Student: The target is a DUF3283 family protein from Vibrio, with this sequence: MSLNLAADGNEQLAFITECQKKASFWLWQWRKGKIGRVEIDKRLAQLSEPEQQEVKKWLNHYRNSNN

The starting design is a 94-residue minibinder: MSKSEELKEKIEKLVDEGIEEPSEEKMEELLSLQKQYEKAQKSKKSKKLAKLMKKLVKSQLKEVKKNKEPSFIKMVFMFLKSALAAMFKLIAAQ

Where do the two meet?

Tutor: Mainly along the binder's fourth helix, which lies against a helical surface of the target running from L13 through T17, Q20, F25 and W28 to K32, with W58 and Y62 alongside. The binder's third helix reaches toward the target's N-terminal end. All the structures and binding effects here are model predictions, so experiments might show something different.

Student: What does A83Q do in the binder's fourth helix?

Tutor: It is predicted to impair binding. A83 only grazes the target's Q20, and with glutamine there the variant has no reliable placement on the target. The longer side chain may need more room than this spot offers.

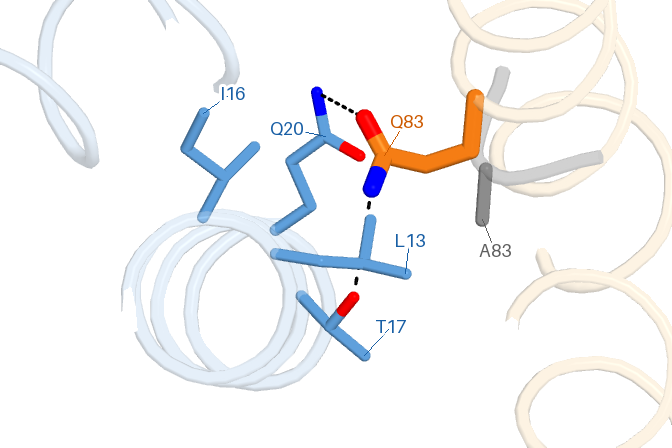
A83Q is shown near target L13, I16, T17 and Q20, with the old side chain gray, the new one orange and target residues blue. Here and below, any dashes link polar atoms that lie close in one sampled model; the text follows the consensus of the predictions, so the two can differ.

Student: And L56F, in the third helix?

Tutor: The predicted effect is negative. L56 rests against the target's L3, while the phenylalanine variant cannot be positioned with confidence. Both side chains are hydrophobic, so the ring's bulk or shape may be the difficulty.

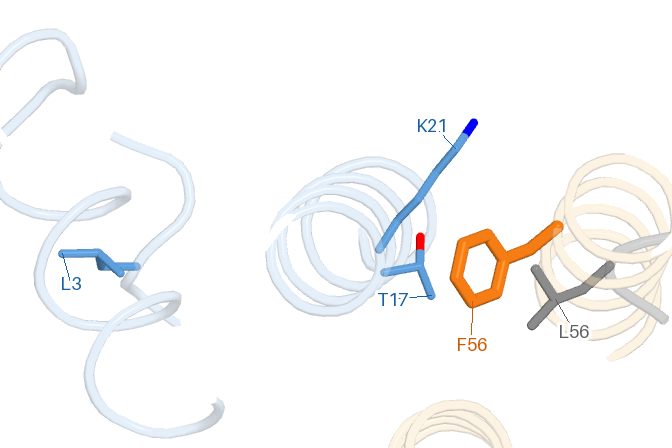
L56F is shown with target L3, T17 and K21.

Student: What about F79L, in the fourth helix?

Tutor: This substitution is predicted to weaken binding. F79 spreads across the target's T17, Q20 and K21, polar residues whose side-chain carbons can still support a ring. Leucine leaves the binding arrangement uncertain, perhaps because it covers less of that surface.

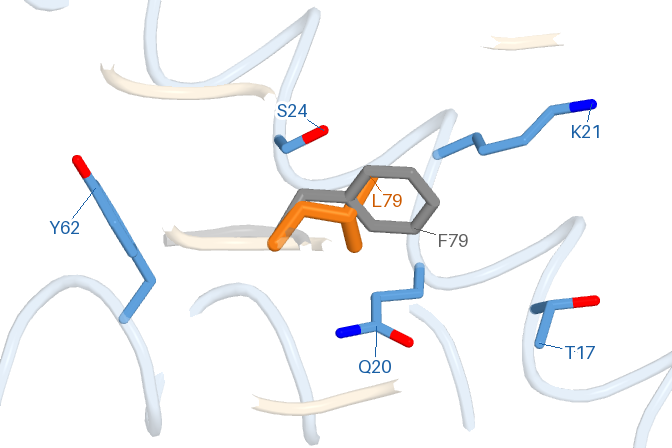
F79L is shown with target T17, Q20, K21, S24 and Y62.

Student: How does E69R fare, in the loop before that helix?

Tutor: Its predicted effect is negative. E69 forms a salt bridge with the target's K32, and the arginine variant has no dependable bound structure. Reversing the charge probably turns attraction into repulsion.

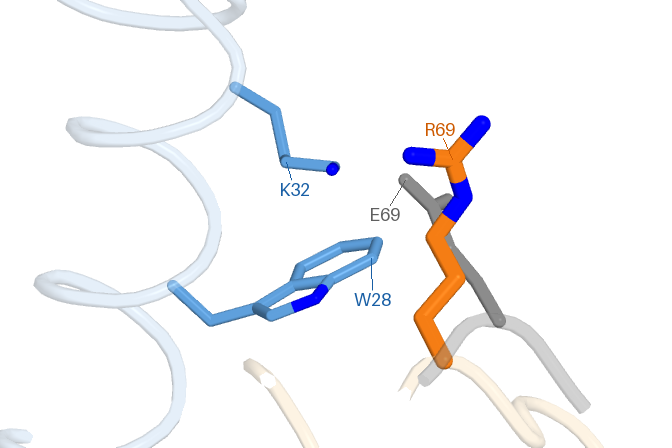
E69R is shown beside target W28 and K32.

Student: What happens with K45E, in the third helix?

Tutor: It is predicted to improve binding, so this variant becomes the parent sequence, against which new substitutions are compared. Neither lysine nor glutamate makes a lasting target contact here, although elsewhere the binder's M78 gains packing against the target's S65. The contacts don't clearly explain the gain; the shift in overall charge might contribute.

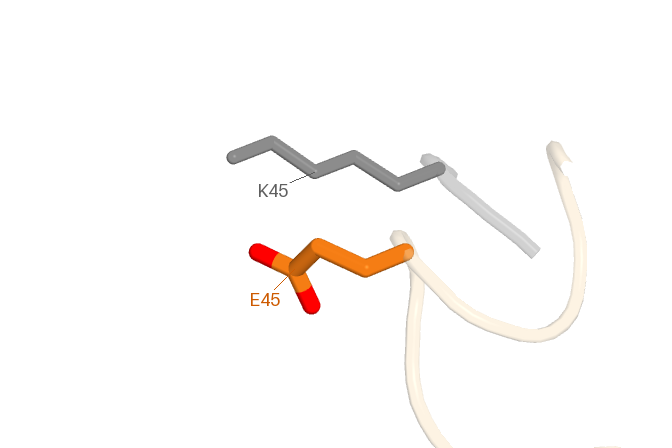
K45E is shown with no target residue close enough to draw.

Student: And F72R, in the fourth helix?

Tutor: The predicted effect is strongly negative. F72 lies against the target's F25 and W28, forming an aromatic cluster, and with arginine no convincing complex emerges. A flexible, charged side chain is probably a poor replacement for a ring on this hydrophobic patch.

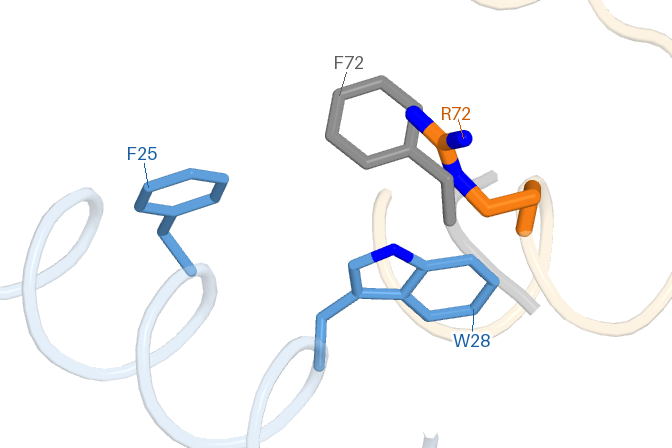
F72R is shown with target F25 and W28.

Student: What does A86L do, farther along that helix?

Tutor: It is predicted to strengthen binding greatly, and it joins K45E in the parent sequence. Alanine has no consistent contact with the target, whereas leucine reaches the target's L13 and I16. Covering those hydrophobic side chains apparently outweighs the packing that the binder's L56 and F79 lose against the target's T17.

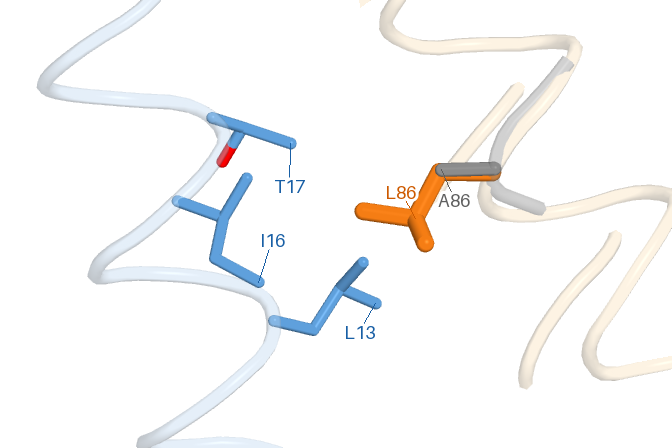
A86L is shown with target L13, I16 and T17.

Student: How about N67V, in the binder's loop?

Tutor: Predicted binding is essentially unchanged, so the parent sequence keeps asparagine. Valine settles against the target's W28, which asparagine only brushes. The binder's L49 and L52 also gain packing around the target's L13, while its M78 loses contact with the target's N66. Added contacts need not bring a net benefit.

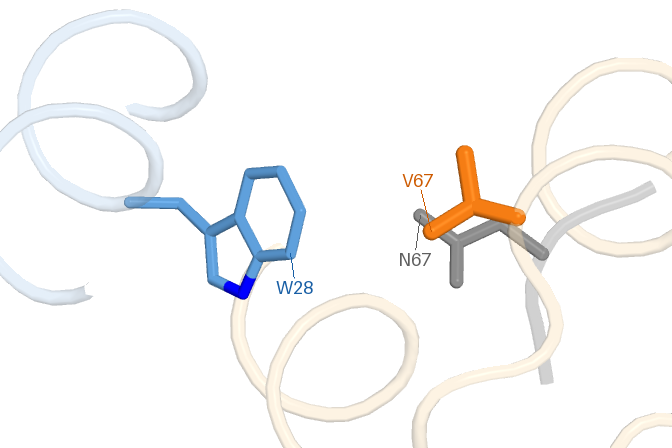
N67V is shown beside target W28.

Student: And M75E, in the fourth helix?

Tutor: That is predicted to impair binding severely. M75 nestles against the target's S24, F25 and W28, and the glutamate variant cannot be placed reliably. Burying a carboxylate there would likely strip away its water without offering a compensating charge.

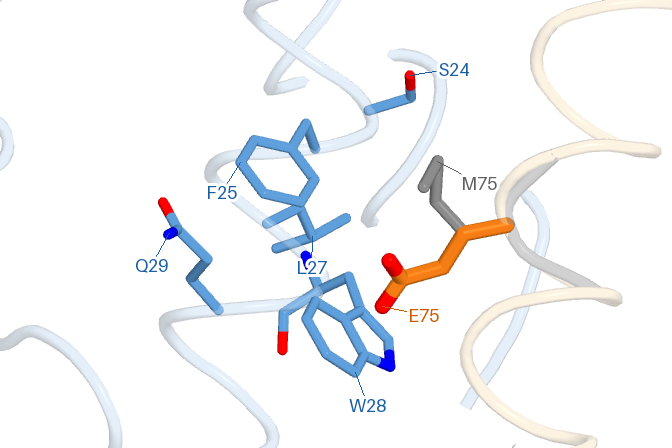
M75E is overlaid on the parent sequence's pose, with target S24, F25, L27, W28 and Q29.

Student: What comes of S82I, in the same helix?

Tutor: The predicted effect is large and negative. S82 sits against the target's W58 and Y62 and hydrogen-bonds to Y62. With isoleucine, the binder's position becomes uncertain. Its side chain cannot make that bond, and its branched shape may also crowd the rings.

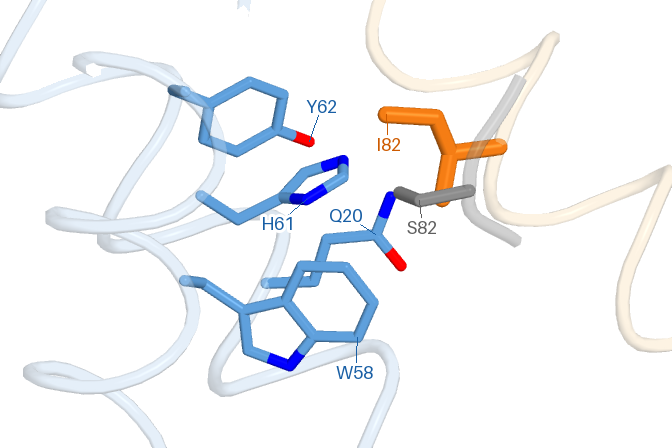
S82I is shown with target Q20, W58, H61 and Y62.

Student: What about A83N?

Tutor: It is predicted to weaken binding. Alanine lightly touches the target's T17 and Q20, while asparagine hydrogen-bonds to both, and the binder's L56 regains packing on T17. The contacts alone therefore don't explain the loss. Possibly the new bonds fail to repay the cost of fitting in a larger polar group and removing its water.

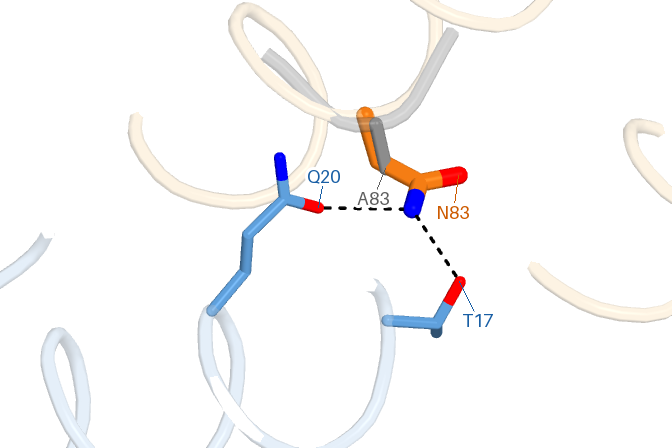
A83N is shown with target T17 and Q20.

Student: And L90Y, near the end of the fourth helix?

Tutor: The predicted effect is about neutral, and the parent sequence retains leucine. Both side chains lean on the target's L13, and tyrosine adds a hydrogen bond to the target's Q12. The shared packing may be what matters, since a bond at the rim of an interface competes with water.

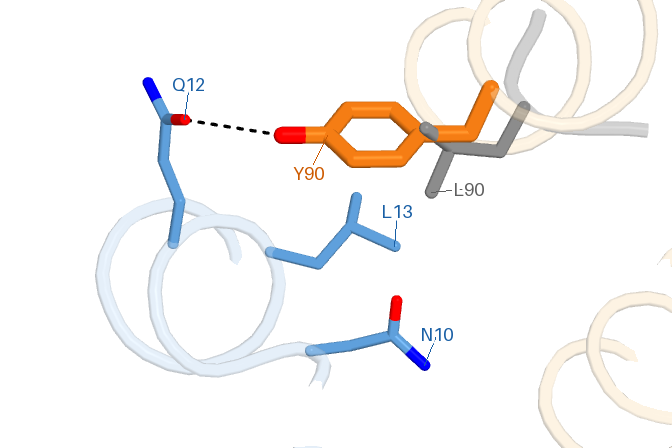
L90Y is shown with target N10, Q12 and L13.

Student: What does S71V do at the other end of that helix?

Tutor: It is predicted to weaken binding sharply. S71 hydrogen-bonds to the target's W28, and the valine variant has no well-defined bound position. Losing the hydroxyl is a plausible cause, though valine's branching may also suit the start of this helix poorly.

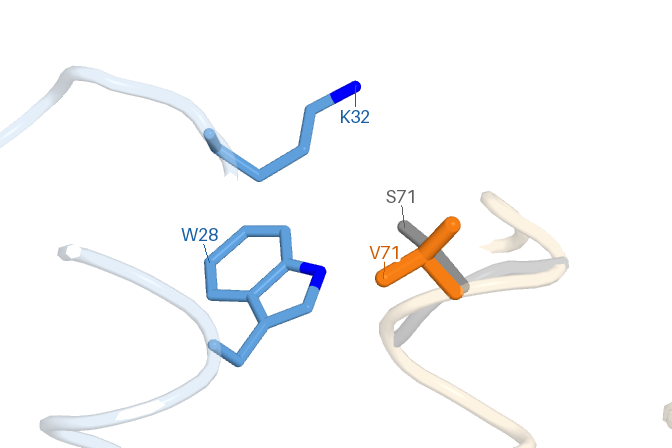
S71V is overlaid on the parent sequence's pose, with target W28 and K32.

Student: How does A83E fare?

Tutor: Its predicted effect is strongly negative. Alanine's light contact with the target's T17 and Q20 gives way to a complex too uncertain to interpret. Glutamine, asparagine and glutamate all fall short of alanine, which suggests that this spot disfavors larger polar groups, with charge perhaps adding a penalty.

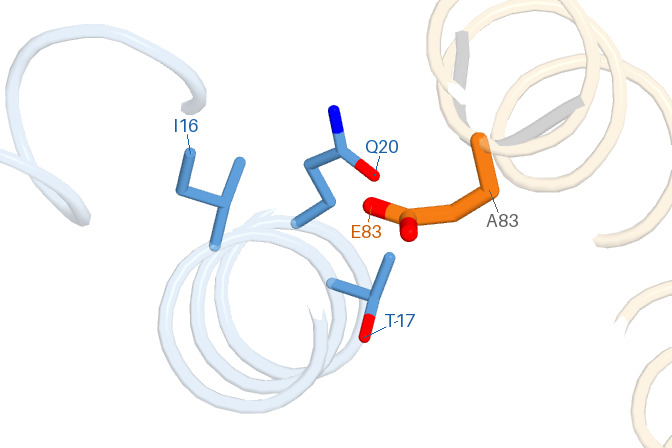
A83E is overlaid on the parent sequence's pose, with target I16, T17 and Q20.

Student: And S82D?

Tutor: This substitution is predicted to improve binding, and it enters the parent sequence. Aspartate keeps serine's packing against the target's W58 and Y62 and the hydrogen bond to Y62, then adds a bond to the target's H61. Elsewhere, the binder's L49 gains contact with the target's N10 and L13, and its L52 with L13, while its M78 leaves Y62. Taken with S82I, this suggests a preference for a short side chain that accepts hydrogen bonds.

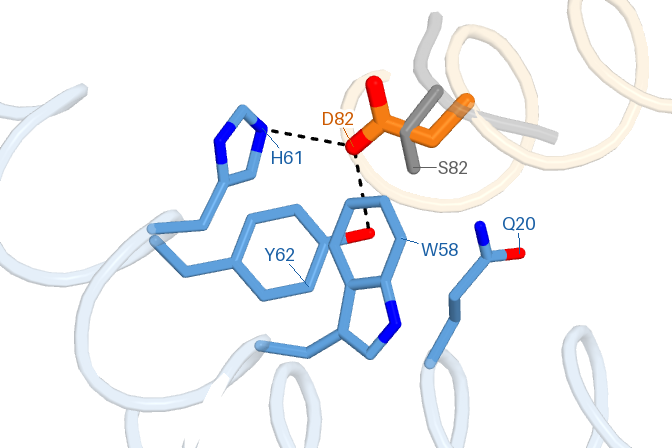
S82D is shown with target Q20, W58, H61 and Y62.

Student: What about K48Y, in the third helix?

Tutor: It is predicted to impair binding, so lysine stays. K48 just skims the target's N10, whereas tyrosine lies against it. The binder's M78 recovers contact with the target's Y62, but its L49 loses the target's N10 and L13, and its L52 also loses L13. The ring may make its own contact at the expense of more useful packing by its neighbors.

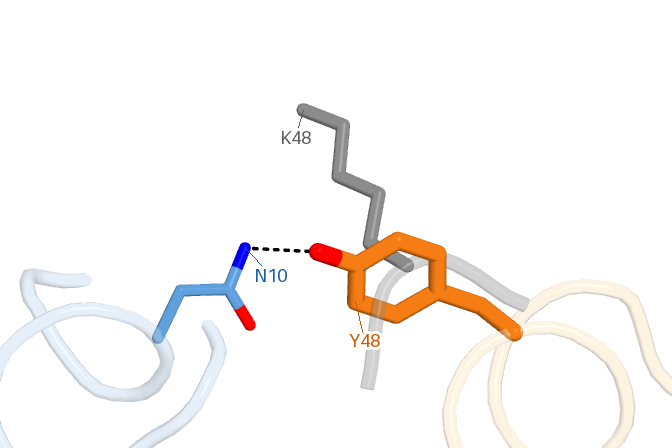
K48Y is shown beside target N10.

Student: Which design comes out best overall?

Tutor: The one carrying K45E, S82D and A86L. Together they are predicted to strengthen binding greatly over the starting design, and the interface is modelled with confidence. Its sequence is: MSKSEELKEKIEKLVDEGIEEPSEEKMEELLSLQKQYEKAQKSKESKKLAKLMKKLVKSQLKEVKKNKEPSFIKMVFMFLKDALALMFKLIAAQ

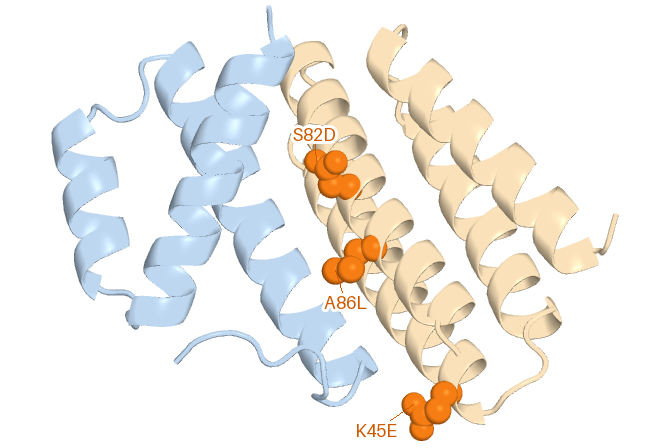
The whole final complex is shown with the target pale blue, the binder pale orange and the side chains that differ from the start as orange spheres.

Student: So what does this target want from a binder?

Tutor: The predictions favor a fourth helix that joins two hydrophobic patches. At one end, the binder's aromatic F72 and nonpolar M75 cover the target's surface around F25 and W28. At the other, the binder's L86, M87 and L90 gather around the target's L13, helped by L49 and L52 from the third helix. Position 86 does much better with leucine's reach than with alanine, while position 90 also tolerates tyrosine. Between the patches, near the target's T17, the favored binder residues are an aromatic F79, a small A83 and an aliphatic L56.

Polar groups are favored at particular spots: the binder's E69 opposite the target's K32, its S71 at the target's W28, and its D82 at the target's H61 and Y62. Glutamate is also preferred to lysine at binder position 45, without a direct contact to explain it.

On the binder, the predictions argue against putting charge at 72 or 75, reversing the charge at 69, placing branched hydrophobic side chains at 71 or 82, shrinking 79, introducing rings at 48 or 56, and fitting larger polar residues into 83, even ones that form new hydrogen bonds.